# Side-chain recognition between a nanobody and a DUF3820 protein

Target, a DUF3820 family protein from Bacteroidota: MNKEILIEIVQTKMPFGKYKGVTIADIPVHYLEWFKSKGFPQGKLGILLSTTLEIKSNGLEEIIYNLKKLYGNKD

Starting nanobody, numbered sequentially along its chain: QVQLVESGGGLVQAGGSLRLSCAASGIISSILAMGWYRQAPGKERELVAGILIFNGLTYYADSVKGRFTISRDNAKNTVYLQMNSLKPEDTAVYYCAAFSLASGPRFYWGQGTQVTVSS

Predicted starting complex, target first:
């Protein structure tokens, strides 16, 4: 479901690479831009990464902060 | 495919009020967020206020908190920006924006409406 993508970016950990174990929403923009230039992975992970890049590129970081408060993992 | 039509801009004296409207059409079920950005001459476009569609969570830039209110008509896919206590520094072109997943994550933009606040 489309709304679940916003919740998932604050709950899902990167499964590999330099930011393995980091919540997708916390991955720096420059790494997401590098991923875009290389091509995002197929499937859900690619959707999560590209959604996060679009949010950060359009100045919506405060929305990410609020989503983390509401839906983020607690430990 | 999302289309956004803004209305409500104009010229107003400092201390006055305006209400902006933005109607969305097209593939509306994929819209996750709507909001208002503004761009003053010589400045970068900035987010003013936003609302998440699924839970109504709102965001406001610090410069407009307490003066501007974003709201949504649940039945009409329309968002509003009530702008009170307007100041000359609020002068800008105001753009409606929608964030949608219909063809991958993407922002859609309206054409903008001019707001001018005179002293």
């Amino acid at each position: 479901m489309n709304k679940e993508i916003l919740i998932e970016i604050v709950q899902t950990k990167m499964p590999f690479g330099k930011y393995k174990g980091v919540t997708i929403a916390d991955i720096p923009v420059h790494y997401l831009e590098w991923f875009k230039s290389k091509g995002f992975p197929q499937g859900k992970l690619g959707i999560l990464l590209s959604t996060t890049l679009e949010i950060k590129s359009n100045g919506l970081e405060e929305i990410i902060y609020n989503l983390k408060k509401l839906y983020g993992n607690k430990d | 495919q999302v289309q956004l039509v803004e209305s409500g801009g104009g010229l107003v004296q400092a201390g006055g009020s305006l209400r902006l409207s933005c109607a969305a059409s097209g593939i509306i079920s994929s819209i996750l967020a709507m909001g208002w950005y503004r761009q003053a001459p010589g400045k970068e476009r900035e987010l003013v206020a936003g609302i998440l569609i699924f839970n109504g969570l709102t965001y406001y830039a610090d410069s407009v908190k307490g003066r501007f209110t974003i709201s949504r008509d649940n039945a009409k896919n329309t968002v509003y920006l009530q702008m009170n206590s307007l100041k000359p520094e609020d002068t800008a072109v105001y753009y409606c924006a929608a964030f949608s997943l219909a063809s991958g994550p993407r922002f859609y933009w309206g054409q903008g409406t001019q707001v001018t606040v005179s002293s």

The site on the target was almost entirely helical. One helix presented Asn2, Lys3, Ile5, Leu6 and Ile7, a second ran through Ile47, Thr51, Glu54, Ile55 and Asn58, and a third carried Leu60, Ile63, Asn66, Leu67, Leu70 and Tyr71. The nanobody met them with all three CDR loops and with its framework residues Tyr37 and Leu47. All structures and binding outcomes here are predictions, with no measured affinities behind them.

## Phe99→Leu

In the starting design, Phe99 of CDR3 lay against the target's Thr51, Glu54 and Ile55. Replacing it with leucine was predicted to strengthen binding, and this mutant became the running best. Leu99 kept only the Ile55 contact. Elsewhere, binder Phe54 reached target Leu67, while binder Asn55 lost its hydrogen bond to target Tyr71. A smaller hydrophobic side chain may have let the surfaces settle together more comfortably.

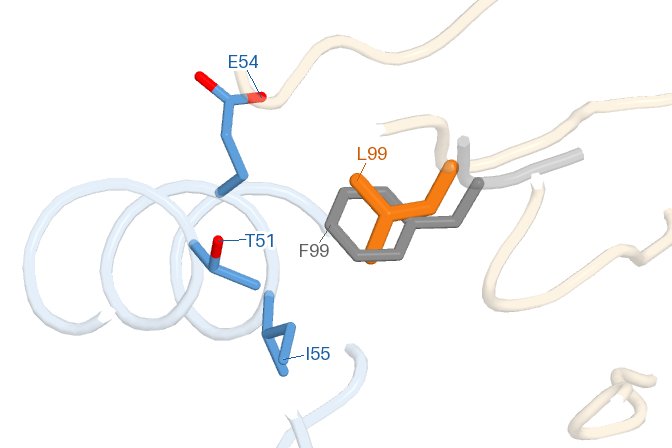
Phe99→Leu beside target Thr51, Glu54 and Ile55, with the old side chain gray, the new one orange and the target's residues blue. In every panel, a dashed line is a polar contact in that particular model; some don't hold up in repeat predictions, and the text doesn't count them.

## Ile28→Thr, Leu57→Arg and Ser103→Gly

Leu57 of CDR2 rested on target Asn66, whereas Ile28 and Ser103 had no steady partner. The mutant scored above the running best, and all three mutations were carried forward. Arg57 lay against target Leu70, plausibly using its long aliphatic stem, and binder Pro105 gained target Ile47. Thr28 and Gly103 made no lasting contacts, but the gain could not be assigned to any one mutation.

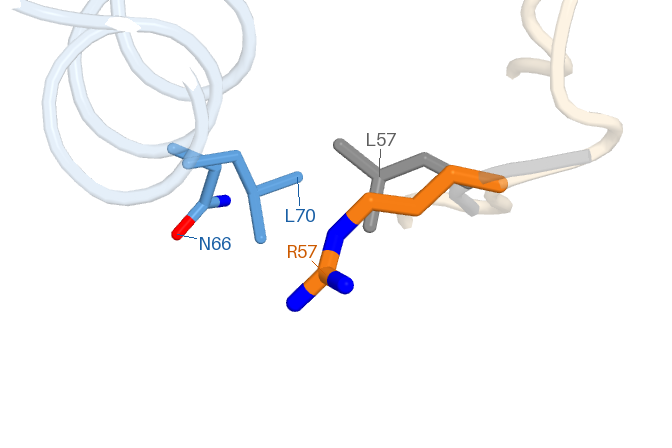
Leu57→Arg with target Asn66 and Leu70.

## Phe54→Met, Tyr59→His and Phe107→Asn

Binder Phe54 touched the target's Lys3, Leu6, Ile7, Leu67 and Tyr71. Tyr59 covered target Glu62, Ile63 and Asn66, and Phe107 covered target Glu54, Asn58 and Leu60. Predicted affinity was far lower, and no reliable binding arrangement emerged. Changing three aromatic residues at once obscured which mattered.

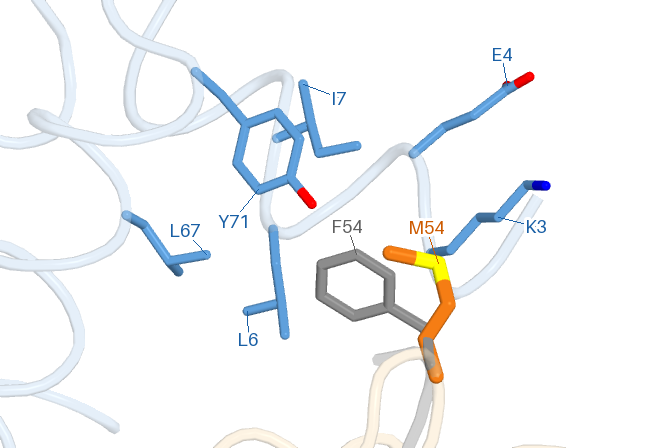
Phe54→Met, overlaid on the earlier pose, with target Lys3, Leu6, Ile7, Leu67 and Tyr71.

## Ser29→Thr and Leu101→Val

Binder Ser29 formed a backbone hydrogen bond to target Asn2, and Leu101 grazed target Asn2, Ile5, Ile47 and Thr51. The pair was expected to hurt binding and was dropped. Thr29 preserved the hydrogen bond and Val101 settled against Ile5, so the contacts offered no clear explanation.

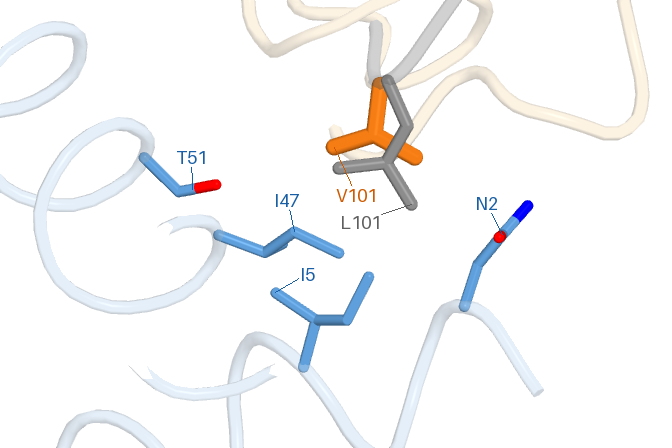
Leu101→Val among target Asn2, Ile5, Ile47 and Thr51.

## Leu32→Gly and Leu52→Ile

Leu32 of CDR1 sat on target Asn2 and Leu6, and Leu52 of CDR2 on target Ile63 and Leu67. This mutant scored far below the running best. Ile52 retained both partners, but Gly32 hardly reached the first helix, although binder Ser30 and Leu101 made new contacts there. Losing the side chain at 32 was a plausible cause, though the two mutations were not separated.

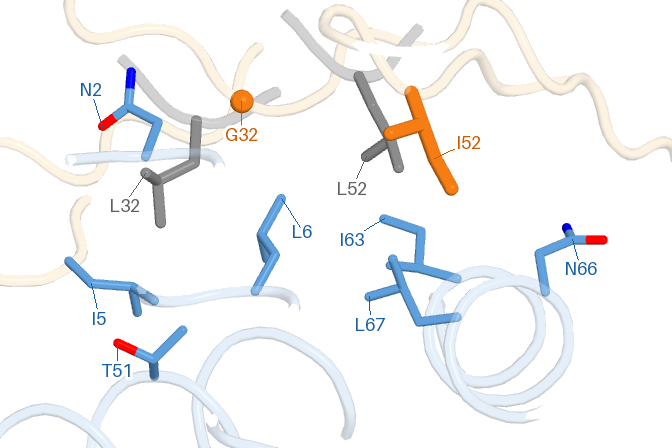
Leu32→Gly and Leu52→Ile with target Asn2, Leu6, Ile63 and Leu67.

## Arg57→Trp, Leu99→Arg and Leu101→Ser

Binder Arg57 contacted target Leu70, Leu99 contacted target Ile55, and Leu101 brushed the first two helices. The mutations were predicted to weaken binding greatly, leaving the nanobody's placement uncertain. Burying a charge beside Ile55 would probably be costly, though the other changes may have contributed.

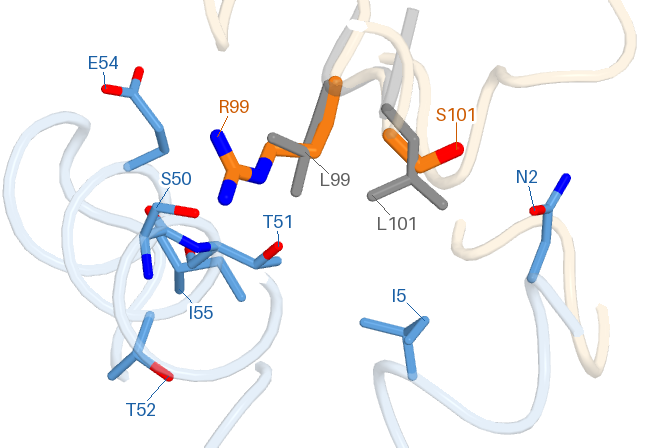
Leu99→Arg and Leu101→Ser, overlaid on the earlier pose, near target Ile5, Thr51, Glu54 and Ile55.

## Ile31→His and Phe107→Gln

Binder Ile31 only skimmed target Asn2, while Phe107 lay across target Glu54, Asn58 and Leu60. The result was a much lower predicted affinity, with no dependable model of the complex. Suspicion fell mainly on the loss of Phe107, which had far more contact to give up.

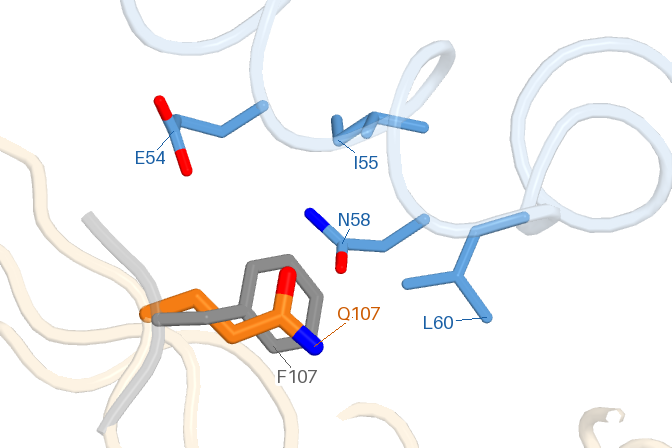
Phe107→Gln, overlaid on the earlier pose, with target Glu54, Ile55, Asn58 and Leu60.

## Leu52→Glu, Leu99→Arg and Arg106→Asn

The binder's Leu52 met target Ile63 and Leu67, its Leu99 met target Ile55, and its Arg106 lightly touched target Glu54. Together the mutations were expected to hurt severely, and the nanobody found no convincing position. Two of them put charges against hydrocarbon, which probably could not repay the cost of stripping away their water.

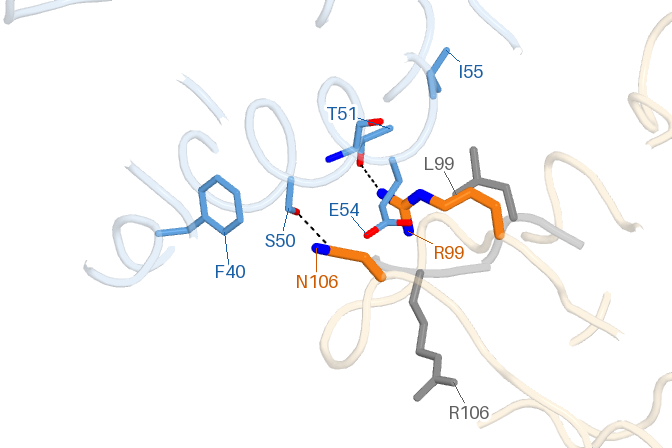
Leu99→Arg and Arg106→Asn near target Ser50, Thr51, Glu54 and Ile55.

## Leu99→Gln and Leu101→Pro

Both CDR3 leucines were replaced, one from against target Ile55 and the other from loose contact with target Asn2, Ile5, Ile47 and Thr51. The mutant scored well below the running best and could not be placed with confidence. Glutamine may have been too polar for Ile55, and proline may have distorted the loop.

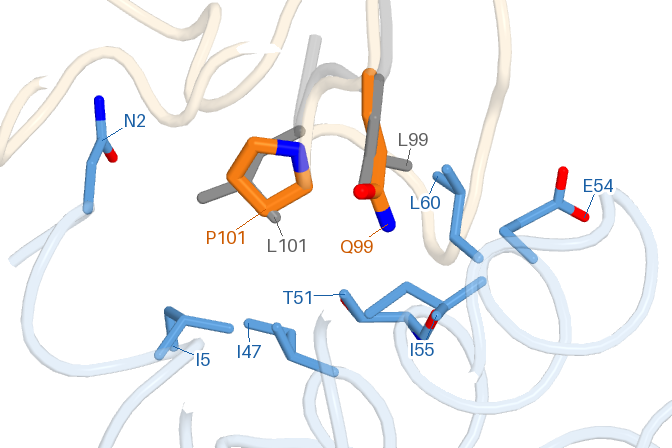
Leu99→Gln and Leu101→Pro, overlaid on the earlier pose, with target Ile5, Thr51, Glu54 and Ile55.

## Ser29→Thr, Leu52→Gly and Phe107→Asp

These binder positions spanned the site: Ser29 bonded to target Asn2, Leu52 lay on target Ile63 and Leu67, and Phe107 on target Glu54, Asn58 and Leu60. Predicted affinity was sharply lower, and the nanobody adopted a different orientation. Thr29 had no steady partner, Gly52 grazed target Leu70 and Tyr71, and Asp107 grazed target Glu62, Ile63 and Asn66. Removing two hydrophobic anchors probably released the original arrangement.

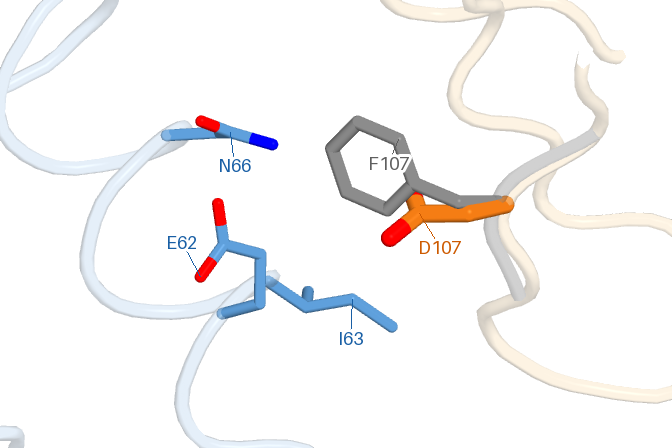
Phe107→Asp, with the old binder overlaid on the new pose, near target Glu62, Ile63 and Asn66.

## Leu32→Val

Here binder Leu32, which contacted target Asn2 and Leu6, was shortened by one carbon. That alone was predicted to weaken binding greatly. Val32 kept both partners, while binder Leu101 gained target Asn2 and Ile5, and Pro105 exchanged target Ile47 for Glu54. These shifts did not account for so large a loss, although valine and glycine both lack leucine's reach.

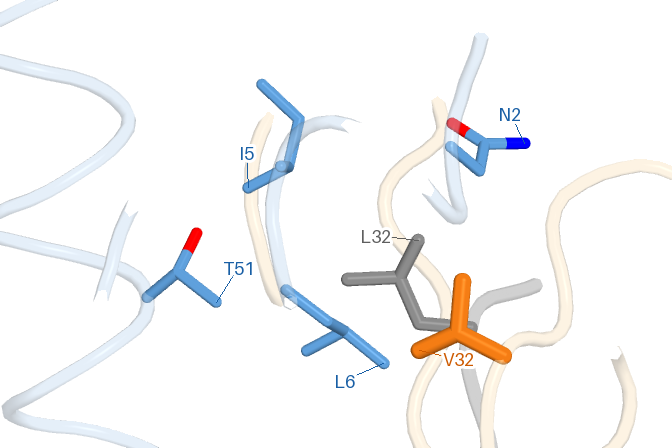
Leu32→Val with target Asn2, Ile5, Leu6 and Thr51.

## Phe54→Ile and Tyr59→Leu

Binder Phe54 bridged the target's first and third helices, and Tyr59 lay along target Glu62, Ile63 and Asn66. With both replaced, the mutant scored below the running best. Ile54 held only target Lys3 and Ile7, Leu59 held only Ile63, and binder Ser29 and Leu32 lost their contacts with target Asn2. The shorter side chains apparently covered too little surface.

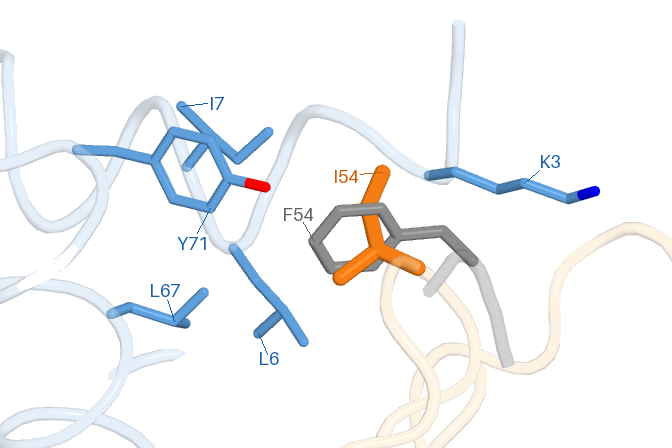
Phe54→Ile with target Lys3, Leu6, Ile7, Leu67 and Tyr71.

## Arg57→Gly and Leu99→Glu

The binder's Arg57 had rested on target Leu70, and its Leu99 on target Ile55. These substitutions were expected to hurt badly, and no trustworthy complex was obtained. Glycine left nothing to cover Leu70, while glutamate would have placed a negative charge beside hydrophobic Ile55 and acidic Glu54 of the target.

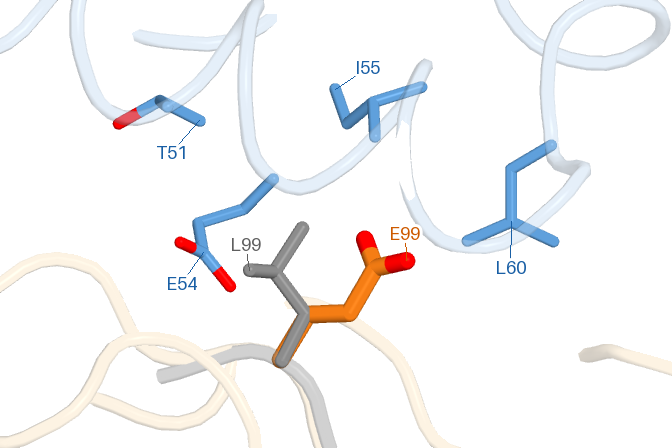
Leu99→Glu, overlaid on the earlier pose, with target Thr51, Glu54, Ile55 and Leu60.

## Phe107→Tyr

This mutation added a hydroxyl to the binder ring that lay on target Glu54, Asn58 and Leu60. Predicted affinity was far lower, and the binding geometry became uncertain. Aromatic character alone was evidently insufficient, perhaps because the hydroxyl lacked either room or a hydrogen-bonding partner.

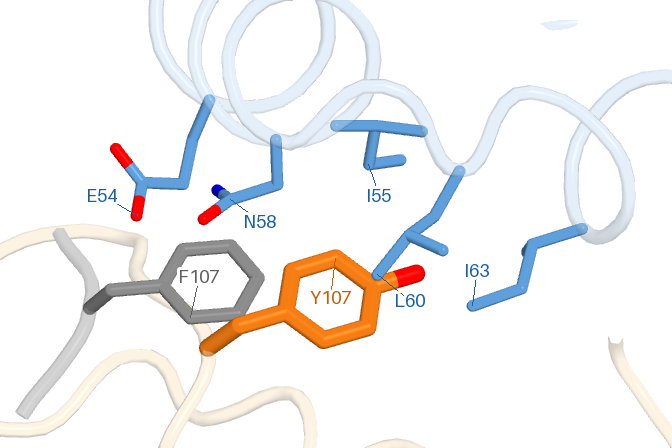
Phe107→Tyr among target Glu54, Ile55, Asn58, Leu60 and Ile63.

## Leu99→Ser

Binder Leu99, the partner of target Ile55, was exchanged for a small polar residue. The mutant scored far below the running best, with no well-defined placement. This single change supported what the arginine, glutamine and glutamate combinations had suggested: position 99 seemed to need a hydrophobic side chain.

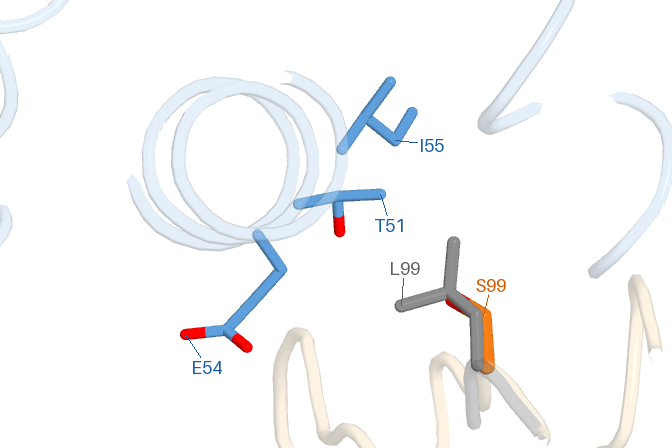
Leu99→Ser, overlaid on the earlier pose, with target Thr51, Glu54 and Ile55.

## Phe107→Gln

Glutamine was now introduced alone, replacing the binder ring that covered target Glu54, Asn58 and Leu60. It was predicted to weaken binding drastically, and the complex was again poorly defined. This mutation could therefore account for the earlier loss without Ile31→His. Like asparagine and aspartate, it probably offered Leu60 too little nonpolar surface.

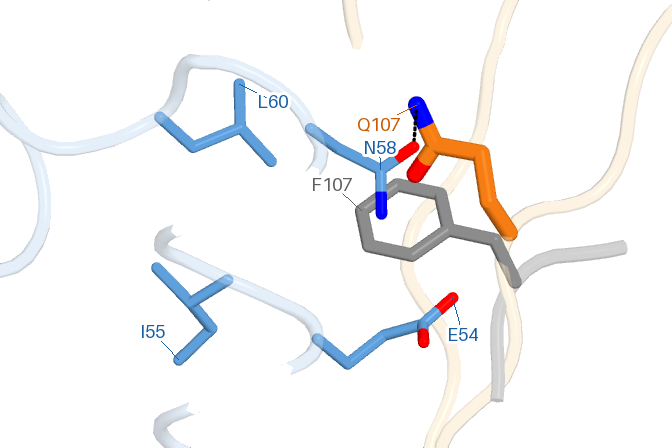
Phe107→Gln with target Glu54, Ile55, Asn58 and Leu60.

## Ala33→Ile and Phe54→Met

Ala33 of CDR1 had no steady target contact, while binder Phe54 touched target Lys3, Leu6, Ile7, Leu67 and Tyr71. Predicted affinity was higher, and the mutant became the running best. Ile33 reached target Ile55, Leu60 and Ile63, apparently filling a hydrophobic space that alanine had left open. Met54 kept all of phenylalanine's partners except Leu67, and binder Tyr37, Leu52 and Leu99 gained contacts. Neither mutation was tested alone, but methionine's acceptance here suggested that its earlier companions, His59 and Asn107, had been the greater problem.

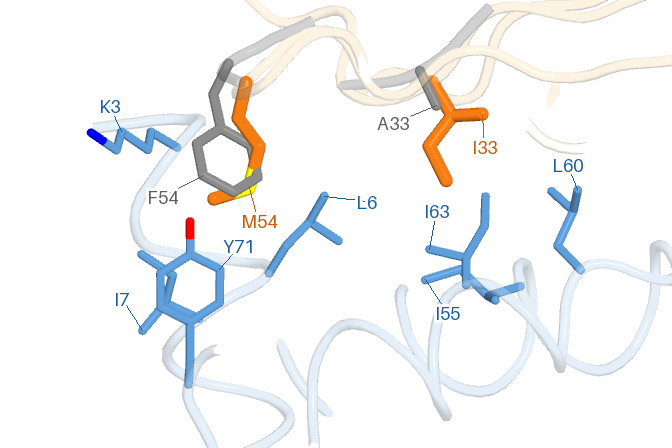
Ala33→Ile and Phe54→Met with target Leu6, Ile7, Ile55, Leu60, Ile63 and Tyr71.

## Ile33→Trp, Leu101→Gly and Pro105→Thr

In the running best, Ile33 touched target Ile55, Leu60 and Ile63, Leu101 touched target Asn2 and Ile5, and Pro105 touched target Ile47, Ser50 and Thr51. This combination was expected to hurt greatly and was not kept. Trp33 lost Ile55, Gly101 made no steady contact, and binder Tyr59 came away from target Ile63 and Asn66. Thr105 gained a hydrogen bond to target Thr51, which apparently could not offset the lost packing. Tryptophan's bulk may also have wedged the surfaces apart.

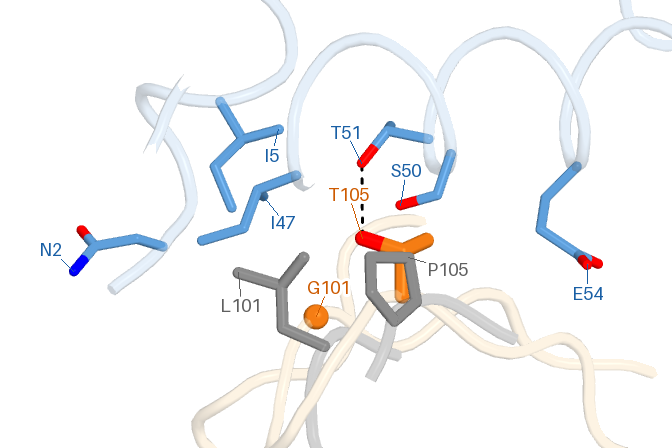
Leu101→Gly and Pro105→Thr with target Asn2, Ile5, Ile47, Ser50, Thr51 and Glu54.

## The resulting design and what the target favored

The best design overall carried Ile28→Thr, Ala33→Ile, Phe54→Met, Leu57→Arg, Phe99→Leu and Ser103→Gly. It scored far above the starting nanobody, and its interface was modelled with confidence.

Final sequence: QVQLVESGGGLVQAGGSLRLSCAASGITSSILIMGWYRQAPGKERELVAGILIMNGRTYYADSVKGRFTISRDNAKNTVYLQMNSLKPEDTAVYYCAALSLAGGPRFYWGQGTQVTVSS

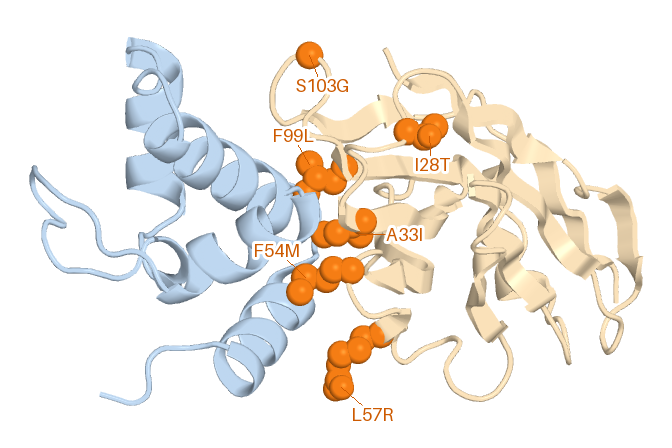
The final complex, with the target pale blue, the binder pale orange and the side chains that differ from the start as orange spheres.

The predictions favored closely fitted hydrophobic side chains across the target's three helices. Single mutations gave the clearest evidence, favoring binder Leu99 against target Ile55, Phe107 against target Glu54, Asn58 and Leu60, and Leu32 against target Asn2 and Leu6.

Combined mutations suggested the rest. The predictions favored a medium-sized aliphatic residue, isoleucine, at binder position 33, and leucine at 52 against target Leu6 and Ile63. Methionine or phenylalanine at 54 spanned the first and third helices, with Arg57 and Tyr59 continuing along the third. Binder Leu101 and Pro105 covered target Ile5 and Ile47, while Ser29 and Tyr37 supplied hydrogen bonds to target Asn2 and Asn58.

The changes to avoid, according to the predictions, were polar or charged residues at binder positions 99 and 107, even tyrosine at 107, and shorter side chains at 32. Glycine or glutamate at 52 and tryptophan at 33 were also suspect, though each was seen only alongside other mutations.